# Side-chain changes in an antibody Fv directed at a HigB family toxin

Target, a bacterial HigB family toxin from a type II toxin-antitoxin system: MRIFFMRIVSRKAVREATAEHPEWGASLNAWYKIAKNADWKNFADVRNSWKNSDVVGRFVVFDISHNRCRLIATIKYKWRMVYIRRVLSHAEYDEEEWQKS

Starting Fv: VH: QVQLVQSGGEVKKPGASVKVSCKASGYAVEDLEISWVRQAPGQGLEWMGWINPEQGYPKYAQKVQGRVSMTIDTHTSTANMELRSLRSDDTAVYYCAKGAILIEKVPTNYGMDVWGQGTTVTVSS VL: DVVMTQSPLSLPVTLGQPASISCRSSQSLLGSIRPNYLSWFQQRPGQSPRRLIYKISNRDSGVPDRFSGSGSGTDFTLKISRVEAEDVGVYYCMQRHDLTYTFGGGTKVEIK

Predicted complex (target, then binder):
Amino acid sequence: MRIFFMRIVSRKAVREATAEHPEWGASLNAWYKIAKNADWKNFADVRNSWKNSDVVGRFVVFDISHNRCRLIATIKYKWRMVYIRRVLSHAEYDEEEWQKS
Amino acid sequence: QVQLVQSGGEVKKPGASVKVSCKASGYAVEDLEISWVRQAPGQGLEWMGWINPEQGYPKYAQKVQGRVSMTIDTHTSTANMELRSLRSDDTAVYYCAKGAILIEKVPTNYGMDVWGQGTTVTVSS
Amino acid sequence: DVVMTQSPLSLPVTLGQPASISCRSSQSLLGSIRPNYLSWFQQRPGQSPRRLIYKISNRDSGVPDRFSGSGSGTDFTLKISRVEAEDVGVYYCMQRHDLTYTFGGGTKVEIK
């Protein structure tokens, strides 16, 4: 039996967001621990690991720290890769500029 | 620009199955988020479910959960919706509608901006 | 489950007069991942639905500027500033909730 874990690209994004917003740090690290130990085969698995998540086109968006922080990722399920694209405040996320980059 | 062209109308008996096809042009079907919506005669629009190939699973409306399958065929650039165990109240026009274009940097979609022409399914004894 | 309630169900309007259609959601999108996921659709007689408004207030390409959308939370409005003959049809709001889409029951606009 083989177990495949997700590879998160990258912890730097979590670290930088935590430095700028220390109040998000515990929740971001909890997310990171869950994600790196997960075997996500599709979005249903993502929802089972982190209930407050959603799909926006090609992106998966995670609600972190009780709606204060949004982590935006692309997930390549075949390759077990999670690419962190942005970590935003709720206000920044609602402005939707992140979809343009 | 995306166009969605659906298969022709069908008449079915209760208990049978129906498969409605939706051929995508402009983009390959695997690069599109596709929703299915039906409309019974004289009634409003009812969402049935969607498929997002990037996310690896379809999501179905609770009312049809267990009877519906939504798939794509990349060789024919076609989305398919199959509804099983048909009942007379499944008589409706069935639409496919696109969501996001999954390979574009800026998704412009907030739901169903391009619609197919509709496929009439009549279930009668 | 979320319910989208439209009012009125039927709206007879004189040509050139304004029309206003209300849509109320049983749940607020405030605080959700996509709080502005509210769209308006027009279905002319015998035609497929056509999206008019997305993101509460943004008109799709080719939609006349007499159509405008507004609202927040649970209450949303579509306005037609001056109704024209081609505006006859049924109008639907739609909102996404937790991976699902829900349409309102529709508002039939007709010329009296």

In the starting model, CDR-H2 of VH lay against target residues Asn42 to Ala44 and Val55 to Arg58, while CDR-H3 reached toward the target's C-terminus. The VL loops covered target Arg47, the strand around Asp54, and Tyr93. All structures and binding effects described here were predicted by computation, and none was measured in a laboratory.

Each variant was compared with the reference, meaning the best design up to that point. Antibody residues are marked VH or VL, and numbering is sequential along each chain.

## 1. Asparagine in place of VH Gln55

VH Gln55, in CDR-H2, packed on target Val55 and hydrogen-bonded to Tyr77 and the backbones of Phe43, Gly57 and Arg58. With asparagine, affinity was predicted to fall sharply. The variant could not be placed on the target reliably. Asparagine keeps the amide but is one carbon shorter, so the loss probably reflected insufficient reach.

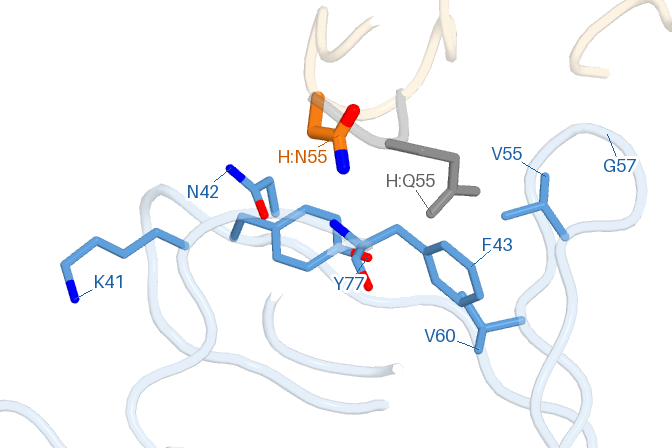
Asparagine in place of VH Gln55, laid onto the earlier pose near target Phe43, Val55 and Tyr77, with the old side chain gray, the new one orange and target residues blue. Only one of the repeated predictions is pictured each time, with dashes for its possible hydrogen bonds; a bond that most other predictions lack is treated as absent in the text.

## 2. Tyrosine in place of VH Leu102

VH Leu102, in CDR-H3, rested on target Gly57. Predicted affinity went down with this change, and no dependable binding arrangement emerged. Glycine lets a neighbor approach the backbone closely, and a rigid aromatic ring may have been too bulky there.

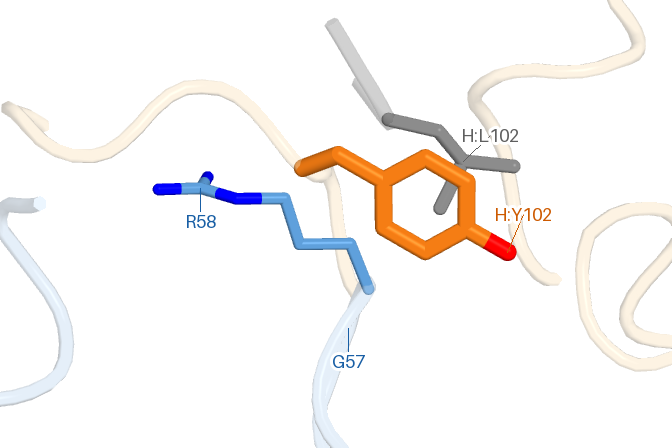
Tyrosine in place of VH Leu102, with target Gly57 and Arg58.

## 3. Leucine in place of VH Asn52

VH Asn52, in CDR-H2, hydrogen-bonded to the backbone of target Gly57. The computed effect of leucine was neutral for binding. It packed on target Val55, and VH Pro107 and VL Gly31 gained contacts, but the VH Glu54 salt bridge to target Lys76 and hydrogen bonds to Gly57 and Arg58 were lost. Gains and losses apparently balanced.

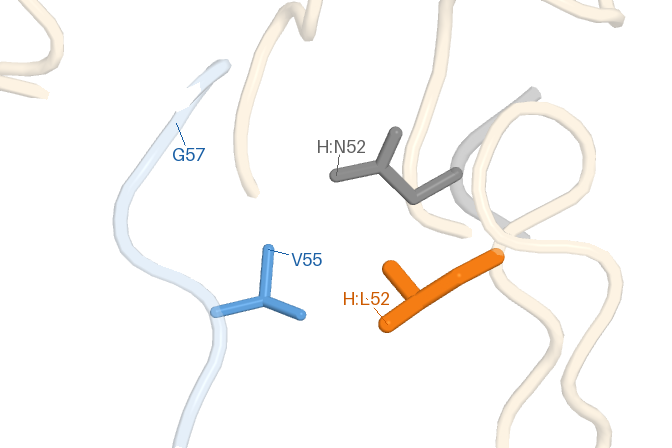
Leucine in place of VH Asn52, with target Val55 and Gly57.

## 4. Phenylalanine in place of VH Tyr57

VH Tyr57, in CDR-H2, lay across target Asn42, Phe43 and Ala44. Set against the reference, the phenylalanine variant was a stronger predicted binder, and it became the new reference. The ring still packed on Phe43 and Ala44, though no longer on Asn42. The hydroxyl had made no hydrogen bond to the target, so removing it may have suited this nonpolar patch.

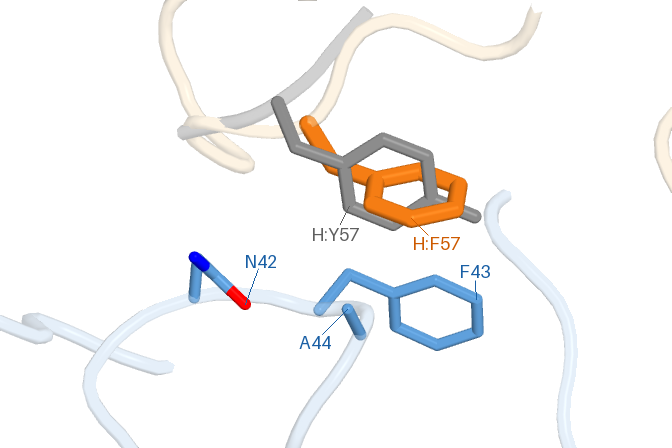
Phenylalanine in place of VH Tyr57, with target Asn42, Phe43 and Ala44.

## 5. Serine in place of VL Arg34

VL Arg34, in CDR-L1, packed on target Val56 and hydrogen-bonded to the Val55 backbone. With serine, affinity was expected to stay about the same. The short side chain only grazed target Asp54, Val56 and Tyr93. New contacts from VH Tyr110 to target Gln99 and from VL Lys55 to Glu96 may have compensated.

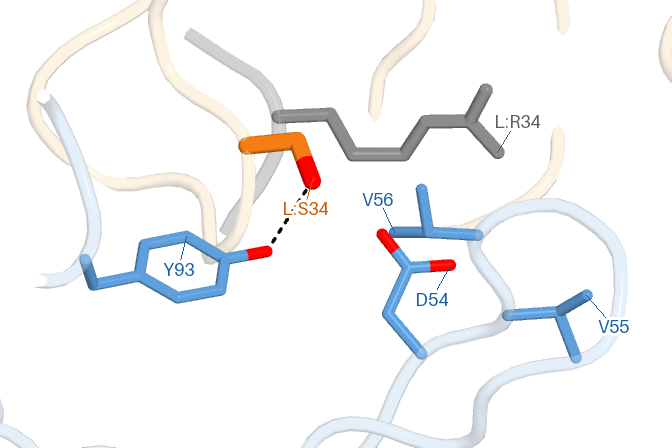
Serine in place of VL Arg34, with target Asp54, Val55, Val56 and Tyr93.

## 6. Tryptophan in place of VL Asp98

VL Asp98, in CDR-L3, formed a salt bridge with target Arg47. The change lowered predicted affinity. Tryptophan merely brushed target Arg47 and Asn52 to Asp54, and neighboring VL Leu99 lost its packing on Arg47. A charge pair had seemingly been given up for a ring with nowhere to settle.

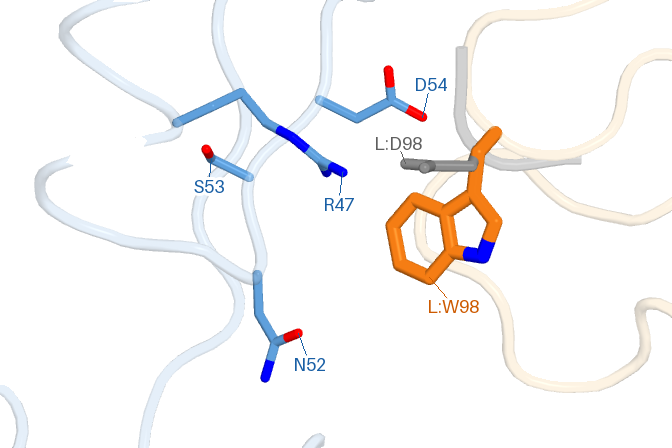
Tryptophan in place of VL Asp98, with target Arg47, Asn52, Ser53 and Asp54.

## 7. Methionine in place of VH Gln55

In the current reference, VH Gln55 packed on target Val55 and hydrogen-bonded to Phe43, Arg58 and Tyr77. Methionine was modelled as neutral for binding. It retained the backbone hydrogen bond with Phe43 and packed on target Phe43, Val55, Arg58, Val60 and Tyr77. Elsewhere, VH Thr108 gained a hydrogen bond to target Gln99, and VH Trp50 lost contact with Val55. Taken with the asparagine variant, this suggested that length mattered more here than the amide.

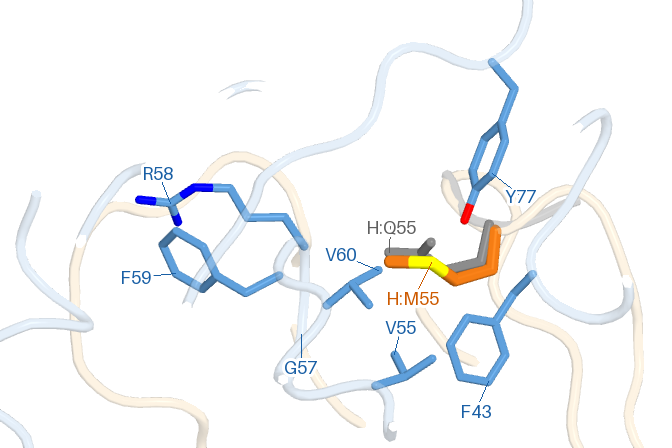
Methionine in place of VH Gln55, with target Phe43, Val55, Arg58, Val60 and Tyr77.

## 8. Valine in place of VL Arg96

VL Arg96, in CDR-L3, was salt-bridged to target Asp54. Compared with the reference, this variant was a weaker predicted binder. Valine, short and uncharged, made no lasting contact with the target. VL Arg34 took over the salt bridge but gave up its packing on target Val56, which appeared to be an incomplete replacement.

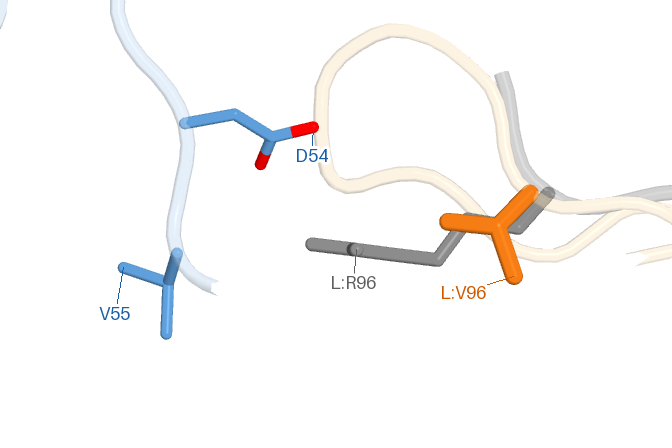
Valine in place of VL Arg96, with target Asp54 and Val55.

## 9. Tyrosine in place of VL Lys55

VL Lys55, in CDR-L2, paired with the negative charge of target Glu96. With tyrosine, affinity was predicted to hold steady. The ring packed on Glu96, and VL Arg34 gained packing on target Asp54. This salt bridge therefore seemed replaceable by nonionic contact.

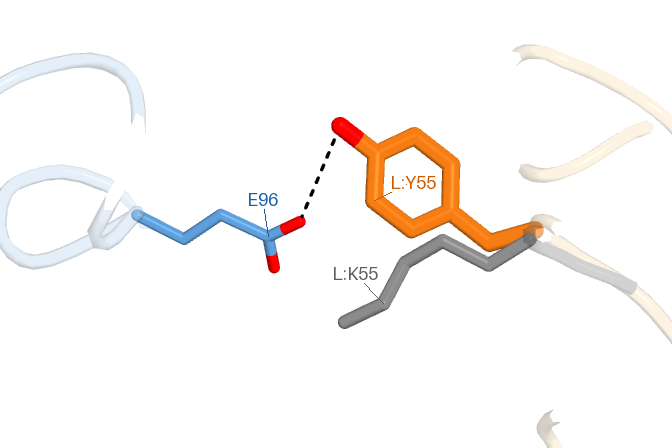
Tyrosine in place of VL Lys55, with target Glu96.

## 10. Asparagine in place of VL Gly31

VL Gly31, in CDR-L1, made only glancing contact with target Asn67 and Arg70. Computed affinity was essentially flat. Asparagine skimmed the same residues and target His90, so there was apparently room for a side chain but no firm partner for it.

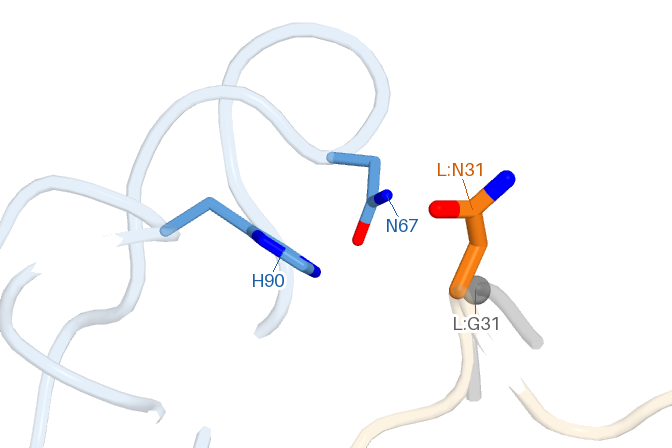
Asparagine in place of VL Gly31, with target Asn67 and His90.

## 11. Isoleucine in place of VH Gly56

VH Gly56, in CDR-H2, scarcely reached target Asn42. The predicted effect of isoleucine was favorable for binding, and this variant became the reference. The new side chain packed on target Asn42 and Tyr77, probably filling space that glycine had left empty and covering part of the aromatic ring.

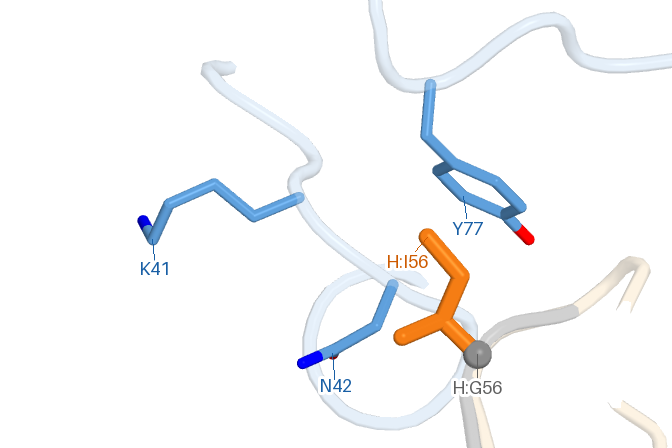
Isoleucine in place of VH Gly56, with target Lys41, Asn42 and Tyr77.

## 12. Arginine in place of VL Pro35

VL Pro35, in CDR-L1, lightly touched target Asp94. Beside the reference, the arginine variant was an equivalent predicted binder, and it was not retained. Arginine packed on Asp94 and formed a salt bridge with it, while VL Arg34 gained one with target Asp54. The cost of stripping water from these charges, or of losing proline's rigidity, may have offset the gains.

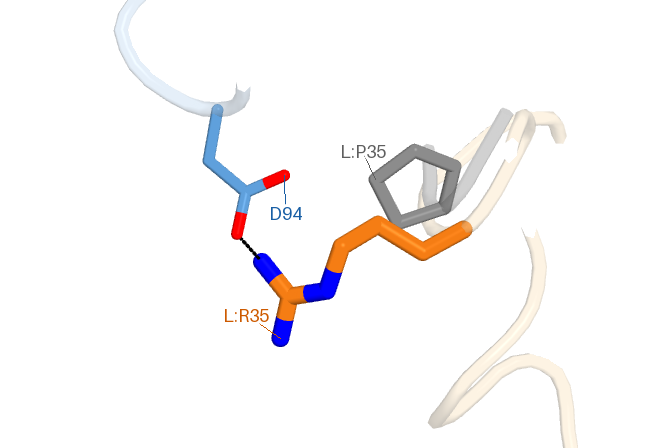
Arginine in place of VL Pro35, with target Asp94.

## 13. Isoleucine in place of VL Pro35

The same proline, at the fringe of target Asp94, was changed to isoleucine. Affinity was predicted to decrease. Isoleucine packed on target Tyr93, and the Fv shifted on the target. Backbone hydrogen bonds from VL Gly31, Ser32 and Ile33 to target Asn67, Arg70 and Tyr93, respectively, were lost, although others formed. Unlike flexible arginine, the branched side chain may have been unable to fit without displacing the loop.

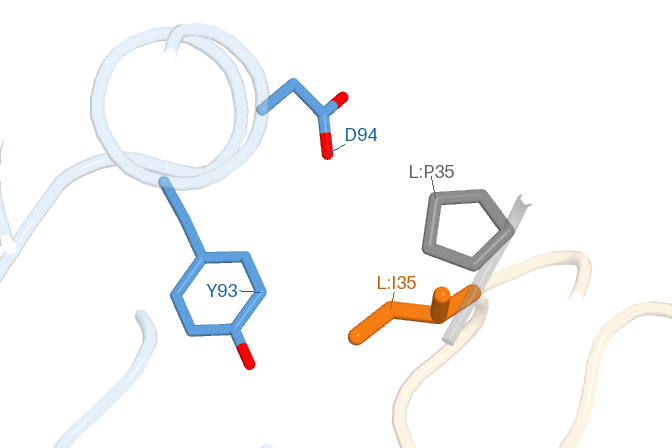
Isoleucine in place of VL Pro35, with target Tyr93 and Asp94.

## 14. Lysine in place of VH Val106

VH Val106, in CDR-H3, packed on target Gln99 and Lys100. Predicted affinity rose with lysine, and the variant became the reference. Lysine itself only brushed Gln99. VH Gln55 regained its hydrogen bond to the target Gly57 backbone, while VL Leu99 lost packing on Asp54. These contacts did not clearly explain the improvement.

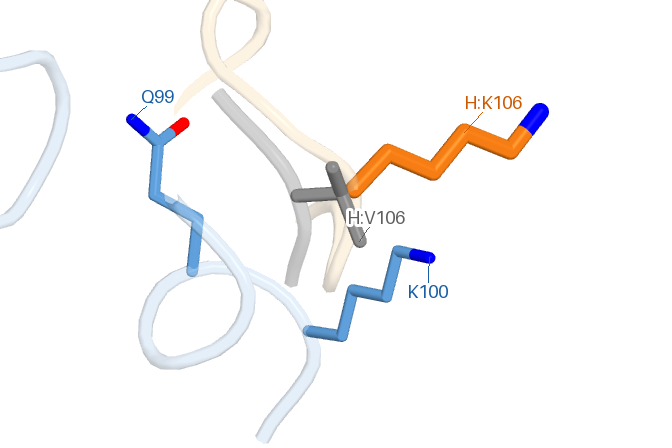
Lysine in place of VH Val106, with target Gln99 and Lys100.

## 15. Arginine in place of VL Pro35, with VH Lys106 present

In the updated reference, VL Pro35 still made only slight contact with target Asp94. The computed effect of arginine was again neutral. The packing and salt bridge with Asp94 reappeared, while VH Lys105 lost contact with target Ser101. This charge pair thus seemed to offer little net benefit in either background.

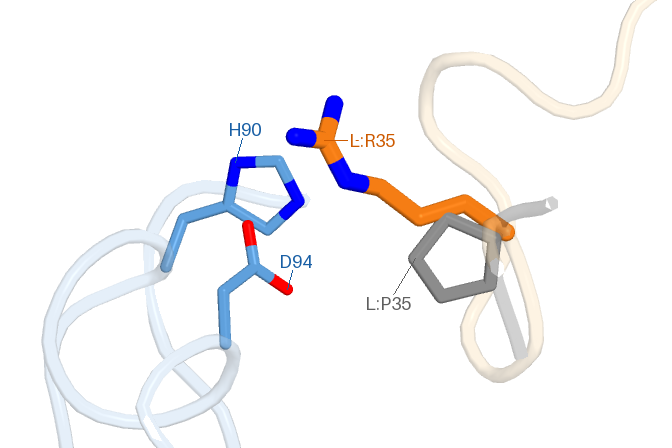
Arginine in place of VL Pro35, with target His90 and Asp94.

## 16. Asparagine in place of VL Leu99

VL Leu99, in CDR-L3, packed on target Phe43 and Arg47. Relative to the reference, the asparagine variant was a weaker predicted binder. It hydrogen-bonded to target Asp54 instead, and VL Gly31 lost a backbone hydrogen bond to target Arg70. The polar contact probably could not make up for the lost nonpolar cover over Phe43.

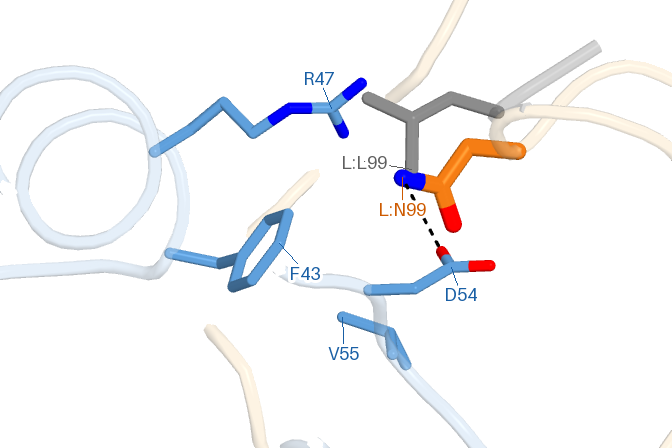
Asparagine in place of VL Leu99, with target Phe43, Arg47, Asp54 and Val55.

## The final design and what the predictions favored

The best design carried VH Phe57, Ile56 and Lys106, with VL unchanged. It was predicted to bind far better than the starting Fv, and its interface was modelled with confidence.

Final Fv: VH: QVQLVQSGGEVKKPGASVKVSCKASGYAVEDLEISWVRQAPGQGLEWMGWINPEQIFPKYAQKVQGRVSMTIDTHTSTANMELRSLRSDDTAVYYCAKGAILIEKKPTNYGMDVWGQGTTVTVSS VL: DVVMTQSPLSLPVTLGQPASISCRSSQSLLGSIRPNYLSWFQQRPGQSPRRLIYKISNRDSGVPDRFSGSGSGTDFTLKISRVEAEDVGVYYCMQRHDLTYTFGGGTKVEIK

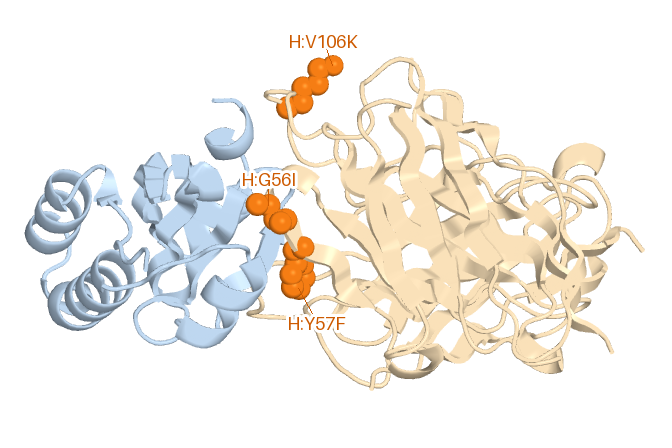
The whole final complex, with the target pale blue, the Fv pale orange and the side chains that differ from the start as orange spheres.

The predictions favored nonpolar cover over target Phe43, Ala44 and Tyr77, supplied by VH Phe57, VH Ile56 and VL Leu99. They called for a long, unbranched side chain at VH position 55, either glutamine or methionine, and for keeping the CDR-L3 charge pairs of VL Arg96 with target Asp54 and VL Asp98 with target Arg47. Lysine was preferred to valine at VH position 106, for reasons that remained unclear.

VH position 52 and VL positions 31, 34 and 55 tolerated the changes tried, and an added salt bridge to target Asp94 brought no predicted gain. The models argued against shortening VH Gln55, placing a bulky ring at VH position 102, introducing a branched nonpolar residue at VL position 35, removing either CDR-L3 charge, or making VL position 99 polar.